A tryptophan set between two prolines marks this site on the target, a cupin domain-containing protein. Its loop leads into a helix bearing both small and charged side chains, and the binder, a nanobody, lies across the two. All structures here are predictions, and each change in binding is a computational model's assessment, not a measurement.

Target sequence: MTMLDKSAERKEKTPWPADIAAEFDREAKNPNPCVGSELLSENERSRVWIIRLKPGERIGFHRHVLDYFWTSVTGGRGKQHVHDGTTVEYHYQPGETRHETYSTGEFKVHDLQNVGDRDMIFMTVEFKESANKPMTLPAHVRSQVAA

Starting nanobody: EVQLVESGGGVVQPGGSLRLSCAASGFTISDYSTYWYRQAAGIERELIASILILGVTNYVDSVKGRFTISRDNSENTMYLQMNSLRAEDTGLYYCARVDPEVDPETVNSLDGWFYWGQGTLVTVSS

The two are predicted to dock like this:
């Protein structure tokens, strides 16, 4: 009998540090469509992102409105502040993959910090044919992959 | 012009209650997360409660179960209901809202990230 070590999470509802709270509020006023550290590829159907976080590094608040999946390439321990006010710790397994889908008007805003002792890498694929329209990416992000 | 005006502070015995108000002008209160901070004499302001833009509330452990943050959008006002007050709750209470035009690369202080009210004094005397 094989026991699988699934992602564990701890949730808490405490006020966020002031810098985190301020960033969250700024994202709410200027939504961030960049759901990864770097856009690797984009065509008419999908956007492919990577997140690379050294121990202690953080990707700031970003907004998901498209259906997508993410894969934890490396596994690791992550901490997120989520737009529902929670702070959540996750224990990701290497290869762990999850699809997320959104109805019209639904979204998720969160950040991610590597709280483990190894590099943490995710791949994220967004699908442009979703209930919500794609958000426009900053010009400099799109130009980096237009080759 | 963005303004926040606190009121409702006063002198109260331990175990008593007060309700603080933060009247907002120059913006719609439900469009922003808003915060209650307090400052005891000689120490830095501390965040004690928040109501995020979507209405979710969070509290530090020292006030959980005793304080309740809320908004009344028709009055454009945030509230802090404080019950079971203790001497250590004495201080100047501020409400705050983000300043979205602040550049965090050039400003890295609490006072610079938010618009602040003038504060309202709460004294819990034994």
């Amino acid at each position: 009998m094989t026991m699988l070590d699934k992602s564990a999470e701890r949730k808490e509802k405490t006020p966020w540090p002031a810098d985190i709270a301020a960033e969250f509020d700024r994202e709410a006023k200027n939504p961030n469509p960049c759901v990864g550290s770097e856009l690797l590829s984009e065509n008419e159907r999908s956007r492919v992102w990577i997140i690379r976080l050294k121990p202690g590094e953080r990707i700031g608040f970003h907004r998901h409105v498209l259906d997508y999946f993410w894969t934890s390439v490396t596994g690791g321990r992550g901490k997120q502040h989520v737009h529902d006010g929670t702070t959540v710790e996750y224990h990701y397994q290497p290869g762990e993959t999850r699809h997320e889908t959104y109805s019209t008007g639904e979204f998720k805003v969160h950040d991610l910090q590597n709280v483990g002792d190894r590099d943490m890498i995710f791949m994220t694929v967004e699908f442009k044919e979703s209930a919500n329209k794609p958000m426009t990416l900053p010009a400099h992000v799109r130009s980096q992959v237009a080759a | 012009e963005v303004q926040l005006v606190e009121s409702g502070g006063g002198v109260v015995q331990p175990g008593g209650s007060l309700r603080l108000s933060c009247a907002a002008s120059g913006f719609t209160i439900s469009d922003y997360s808003t915060y209650w901070y307090r400052q005891a004499a000689g120490i830095e302001r501390e965040l004690i409660a928040s109501i995020l833009i979507l209405g979710v509330t969070n509290y530090v452990d020292s006030v959980k179960g005793r304080f309740t943050i809320s908004r009344d959008n028709s009055e454009n006002t945030m509230y802090l209901q404080m019950n079971s007050l203790r001497a250590e709750d004495t201080g100047l209470y501020y409400c705050a809202r983000v300043d979205p035009e602040v550049d965090p690369e050039t400003v890295n202080s609490l006072d610079g990230w938010f618009y602040w009210g003038q504060g309202t004094l709460v004294t819990v005397s034994s």

Numbering runs sequentially along each chain, not by an antibody scheme. At the start, the binder's CDR2 covers the target loop from K13 to W16 and reaches target F24, D84, G85 and F107. CDR1 meets the target helix at A21, D25 and K29, while CDR3 lies along it from A18 to R26. Each step edits the parent sequence, meaning the best binder so far.

Step 1, N58→Y, is predicted to weaken binding sharply. In the parent sequence, this CDR2 asparagine rests on target K13, T14 and P15, hydrogen bonding to K13 and to the backbones of T14 and G85. The variant has no reliable pose. A compact amide can bridge the two target loops, which a bulky phenol probably cannot.

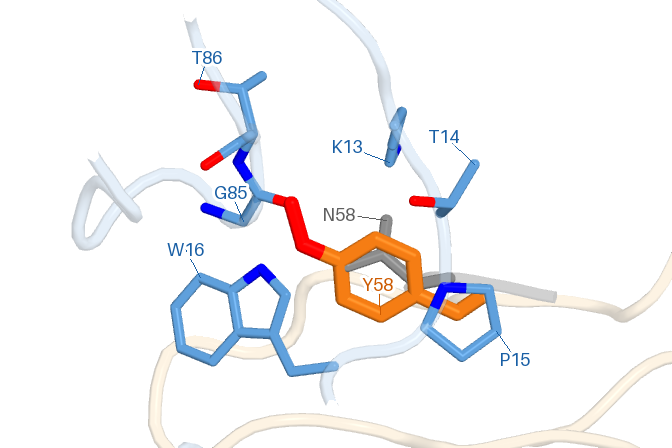
N58→Y, with the old side chain in gray, the new one in orange, and target residues including K13, T14, P15 and G85 in blue. Here and below, any dashes link polar atoms that lie close in one sampled model; the text follows the consensus of the predictions, so the two can differ.

Step 2, Y35→R/W113→A, leaves the nanobody far less likely to bind, by the model. Before the edits, Y35 in CDR1 touches target A21 and hydrogen bonds to D25, while W113 in CDR3 covers target A18 and D19. The variant cannot be placed with confidence. The added charge, the lost ring surface or both could be responsible.

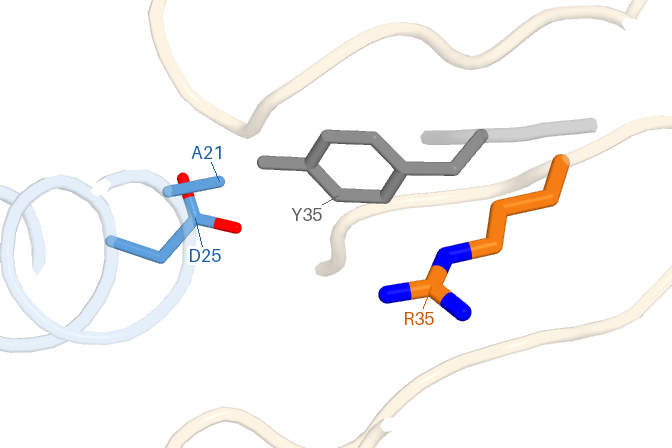
Y35→R beside target A21 and D25.

With Y35→K/Y59→W, step 3 is predicted to bind much worse. Lysine keeps none of the tyrosine's helix contacts, and tryptophan loses the light touch of CDR2's Y59 on target K13 to P15. The binder shifts, separating its L52 from target W16 and breaking the hydrogen bonds from its T57 and N58 to target K13. A positive charge at 35 may be unwelcome, though neither step isolates it.

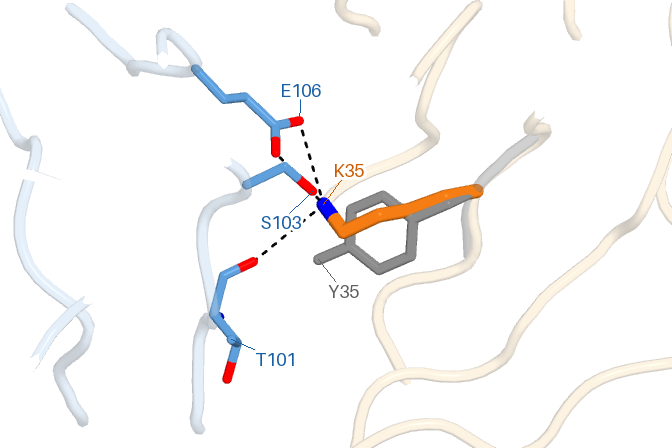
Y35→K near target T101, S103 and E106, with the old binder overlaid on the new pose.

In step 4, Y32→K/V98→W greatly weakens predicted binding. Y32 in CDR1 had rested against target K29, and V98 in CDR3 against target A22 and D25. No dependable pose emerges. Plausibly one lysine repels the other, or tryptophan is too large for the valine's space against the helix.

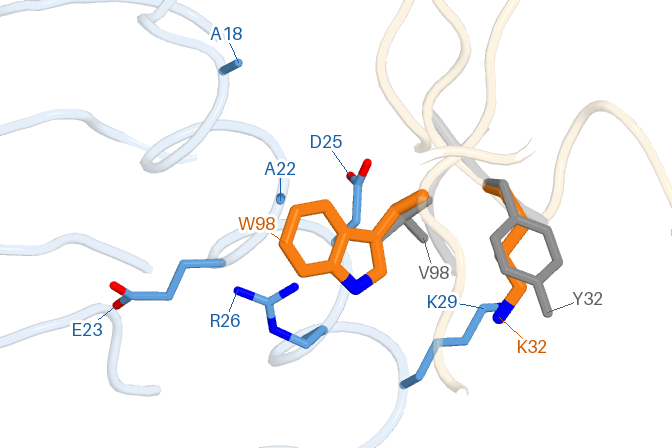
V98→W and Y32→K, overlaid on the earlier pose, near target A22, D25 and K29.

Step 5, V56→Y, is predicted to strengthen binding and joins the parent sequence. Both side chains lie against target D84, so this CDR2 contact alone does not explain the gain. Elsewhere, binder L54 now reaches target H83, and binder P100 meets target D25 and forms a backbone hydrogen bond to R26. The benefit may come from how the loops settle together.

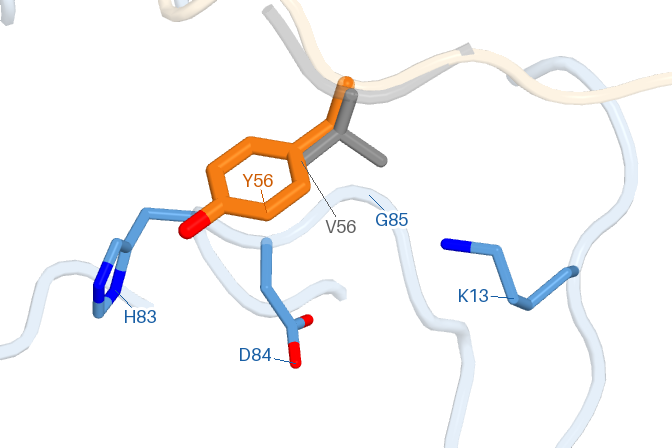
V56→Y among target K13, H83, D84 and G85.

P100→V, in step 6, leaves predicted binding essentially unchanged and is not kept. The CDR3 proline contacts target D25 and R26. Valine keeps both and adds K29, but loses the backbone hydrogen bond to R26, changes that may roughly cancel.

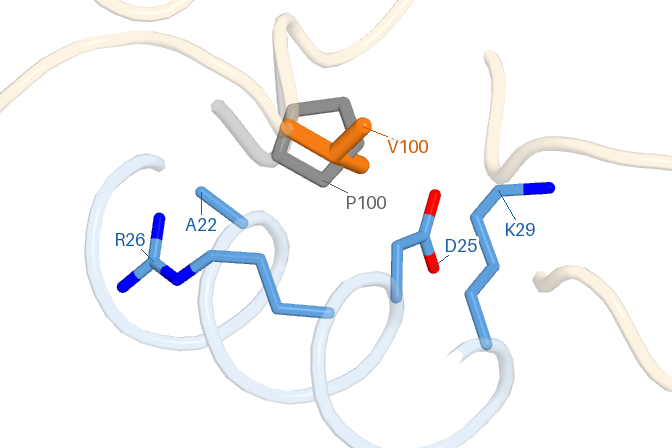
P100→V facing target A22, D25, R26 and K29.

Step 7, Y56→I/W113→F, is predicted to bind worse. Isoleucine still meets target D84, while phenylalanine retains target A18 and D19 but not A22, which the tryptophan reaches in the parent sequence. Binder I53 comes away from target F24 and A28, and binder L54 from target H83. A new contact between binder P104 and target R26 apparently does not compensate. Either edit could drive the loss.

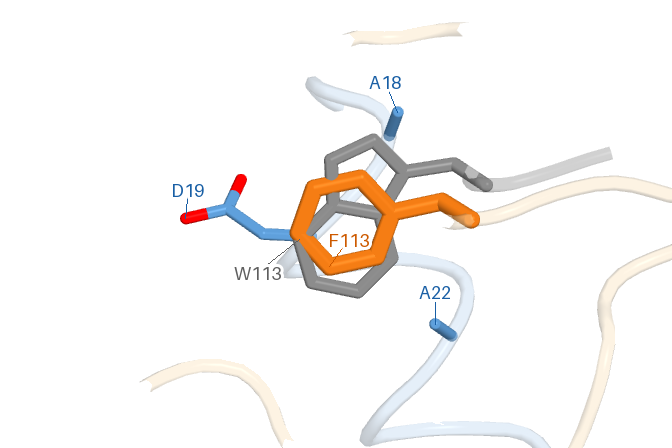
W113→F against target A18, D19 and A22.

By the model, L52→F/T57→P in step 8 is far less likely to bind. L52 in CDR2 nestles against the rings of target W16 and F24, whereas binder T57 only grazes target K13. The variant's placement is uncertain. Phenylalanine may crowd this hydrophobic patch, and proline, which restricts the backbone and removes its amide hydrogen, may distort CDR2.

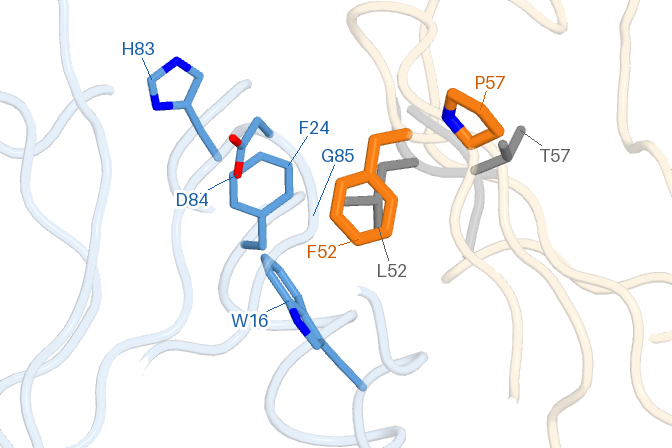
L52→F and T57→P with target W16, F24, H83, D84 and G85.

Step 9, L52→D/L110→D, is also predicted to weaken binding severely. L110 in CDR3 only brushes target A18, so the likelier cause is a carboxylate replacing L52 against target W16 and F24, where it would be costly to bury. With paired edits and no trustworthy pose, that remains an inference.

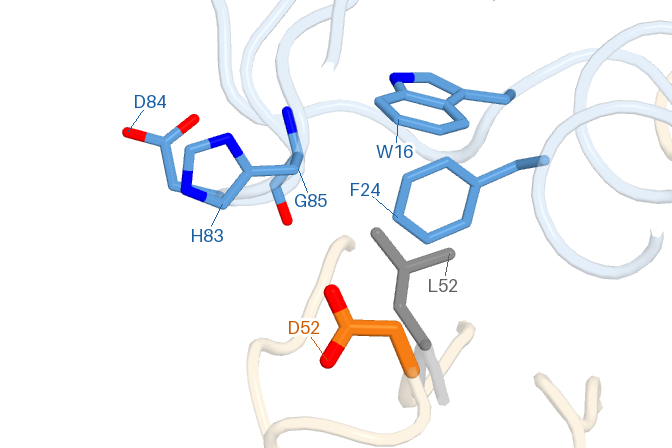
L52→D, overlaid on the earlier pose, near target W16, F24 and D84.

For step 10, Y35→I/Y59→H is predicted to bind better, and both edits are carried forward. In the outgoing parent sequence, Y35 touches target A21 and hydrogen bonds to the backbone of target W16, yet isoleucine makes no lasting contact. Histidine skims target K13 to P15 just as Y59 did. The contacts do not explain the gain, but they suggest that those of Y35 are dispensable.

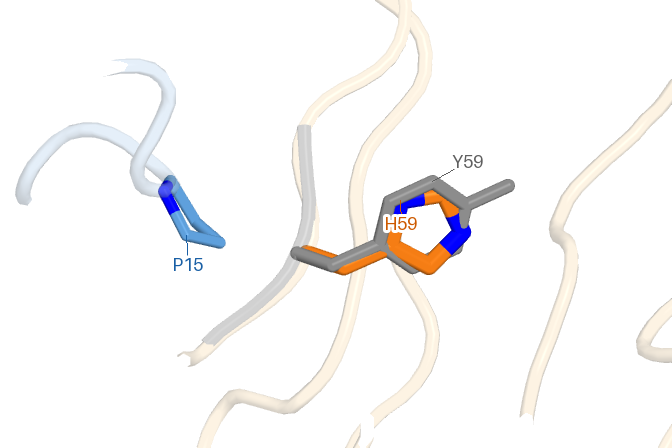
Y59→H next to target P15.

Step 11 repeats P100→V on the new parent sequence, and now predicted binding is much worse. Proline here already touches target K29, along with D25 and R26. Valine loses both K29 and the backbone hydrogen bond to R26. Binder Y32 also leaves target K29, and binder W113 leaves target D19 and A22. An edit tolerated in one background can be costly in another, perhaps because proline's rigidity now supports more of the interface.

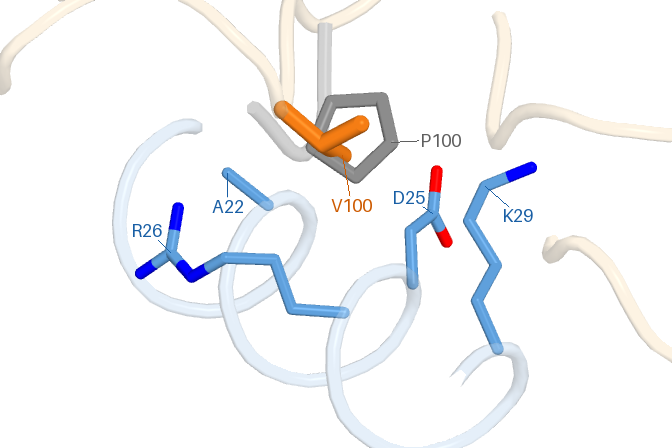
P100→V alongside target A22, D25, R26 and K29.

Step 12, S30→D/L54→T, is about as likely to bind as the parent sequence, by the model, and is set aside. Neither residue at CDR1 position 30 holds a target contact. In CDR2, L54 touches target F24, H83 and F107. Threonine keeps F24 and hydrogen bonds to the H83 backbone, possibly an even exchange of nonpolar contact for polar.

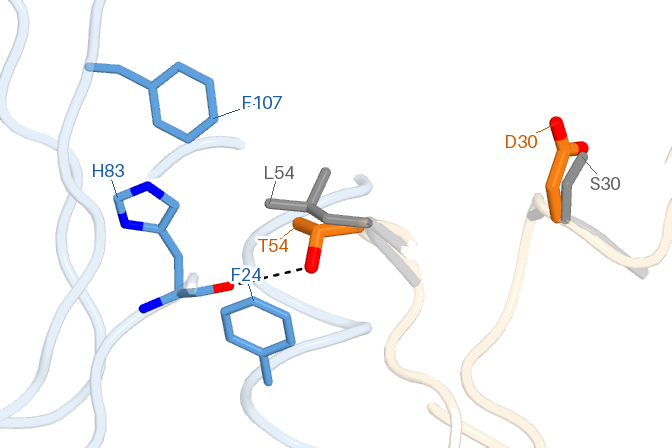
L54→T and S30→D with target F24, H83 and F107.

Y56→H/P100→L, in step 13, is predicted to weaken binding greatly. Position 56 loses target D84, and position 100 loses target D25, R26 and K29. The pose moves, and although binder P104 picks up target R26, neither new side chain finds a stable partner. Step 11 makes the missing proline a suspect, without clearing the histidine.

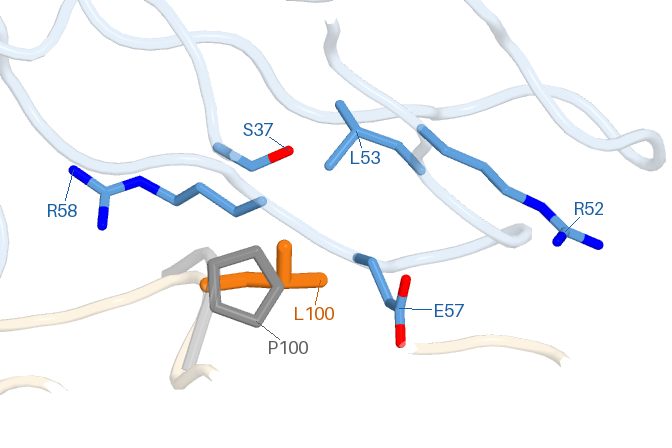
P100→L near target S37, R52, L53, E57 and R58, with the old binder overlaid on the new pose.

Step 14, W113→Y/F114→L, makes the nanobody more likely to bind, by the model, and becomes the parent sequence. Tyrosine covers target A18, D19 and A22 as tryptophan did, and leucine takes over phenylalanine's contact with A18. Binder L110 gains target D19. Smaller side chains may let CDR3 sit more snugly on the helix, though neither edit can be credited alone.

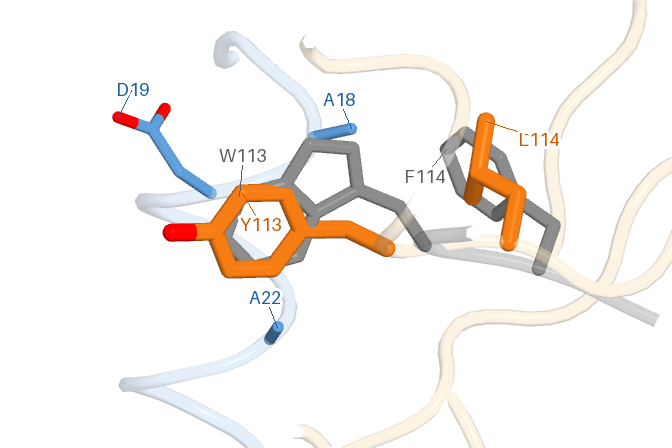
W113→Y and F114→L against target A18, D19 and A22.

In step 15, Y56→S/N108→Q makes no clear difference to predicted binding, so the parent sequence stands. Tyrosine leans on target H83 and D84, while serine only grazes these and target K13 and G85. CDR3 position 108 has no steady contact either way. The contacts leave this tolerance unexplained, but a ring at 56 seems unnecessary in this background.

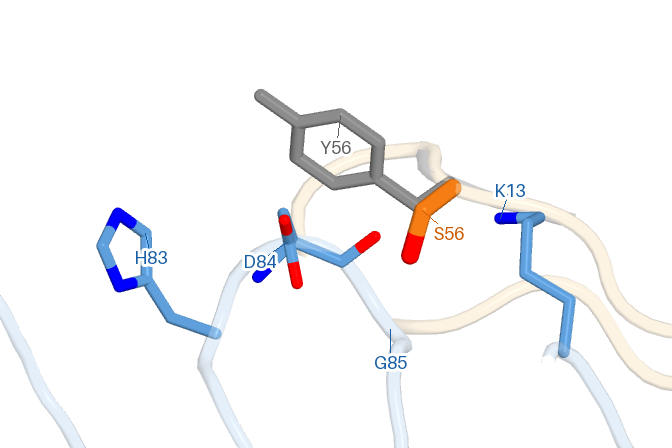
Y56→S among target K13, H83, D84 and G85.

Step 16, S50→L/Y113→K, is predicted to bind far worse. In CDR2, leucine presses on target P15 and W16, where serine hardly reached P15. Lysine keeps target D19 but gives up A18 and A22. Binder I35 gains target A18, while hydrogen bonds from binder T57 to target K13 and from binder N58 to target T14 disappear. Leucine may wedge the loop away, or lysine may cover the alanines poorly.

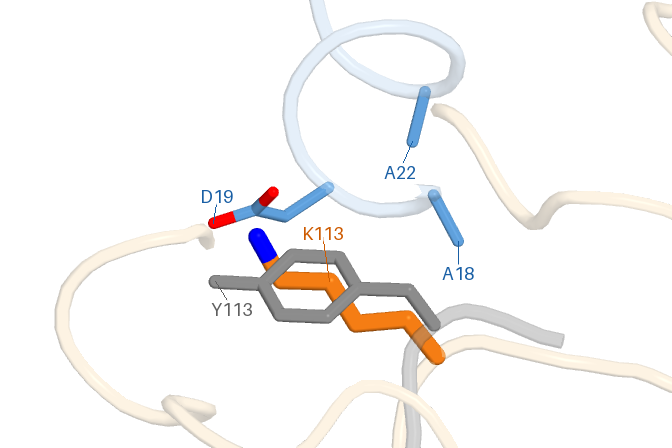
Y113→K beside target A18, D19 and A22.

The best design overall is that of step 14, which carries Y35→I/V56→Y/Y59→H/W113→Y/F114→L. It is predicted to bind far better than the start, with a confidently modelled interface.

Final nanobody: EVQLVESGGGVVQPGGSLRLSCAASGFTISDYSTIWYRQAAGIERELIASILILGYTNHVDSVKGRFTISRDNSENTMYLQMNSLRAEDTGLYYCARVDPEVDPETVNSLDGYLYWGQGTLVTVSS

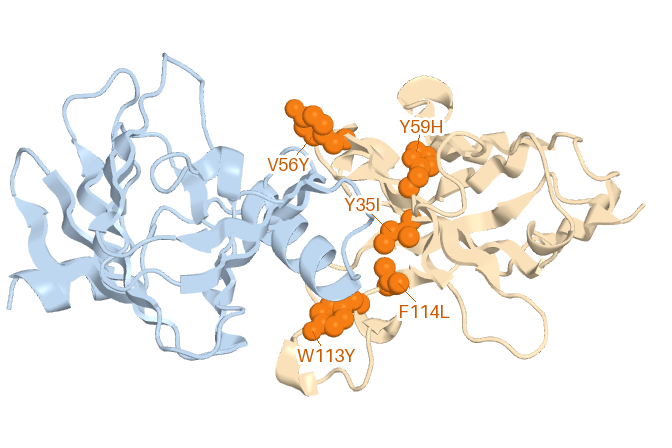
The final complex, with the target in pale blue, the binder in pale orange, and side chains that differ from the start as orange spheres.

The predictions favor a binder that holds the target's loops and helix together. On the loop side, that means asparagine at binder position 58, bonding to the backbones of target T14 and G85, and a moderately sized hydrophobic residue, leucine, at 52 against target W16 and F24. Along the helix, they favor proline at 100 beside target D25, R26 and K29, and tyrosine at 113 paired with leucine at 114 over target A18, D19 and A22. Binder Y32 and V98 are worth retaining, although, like L52, they were changed only alongside other edits.

Isoleucine at binder position 35 and histidine at 59 are favored as a pair. Tyrosine is preferred to valine at 56, but serine there and threonine at 54 each appear in variants with little predicted change. The predictions argue against tyrosine at 58 and, less certainly because the edits were paired, against charge at 32, 35, 52 or 113, extra bulk at 50, 52 or 98, and proline at 57.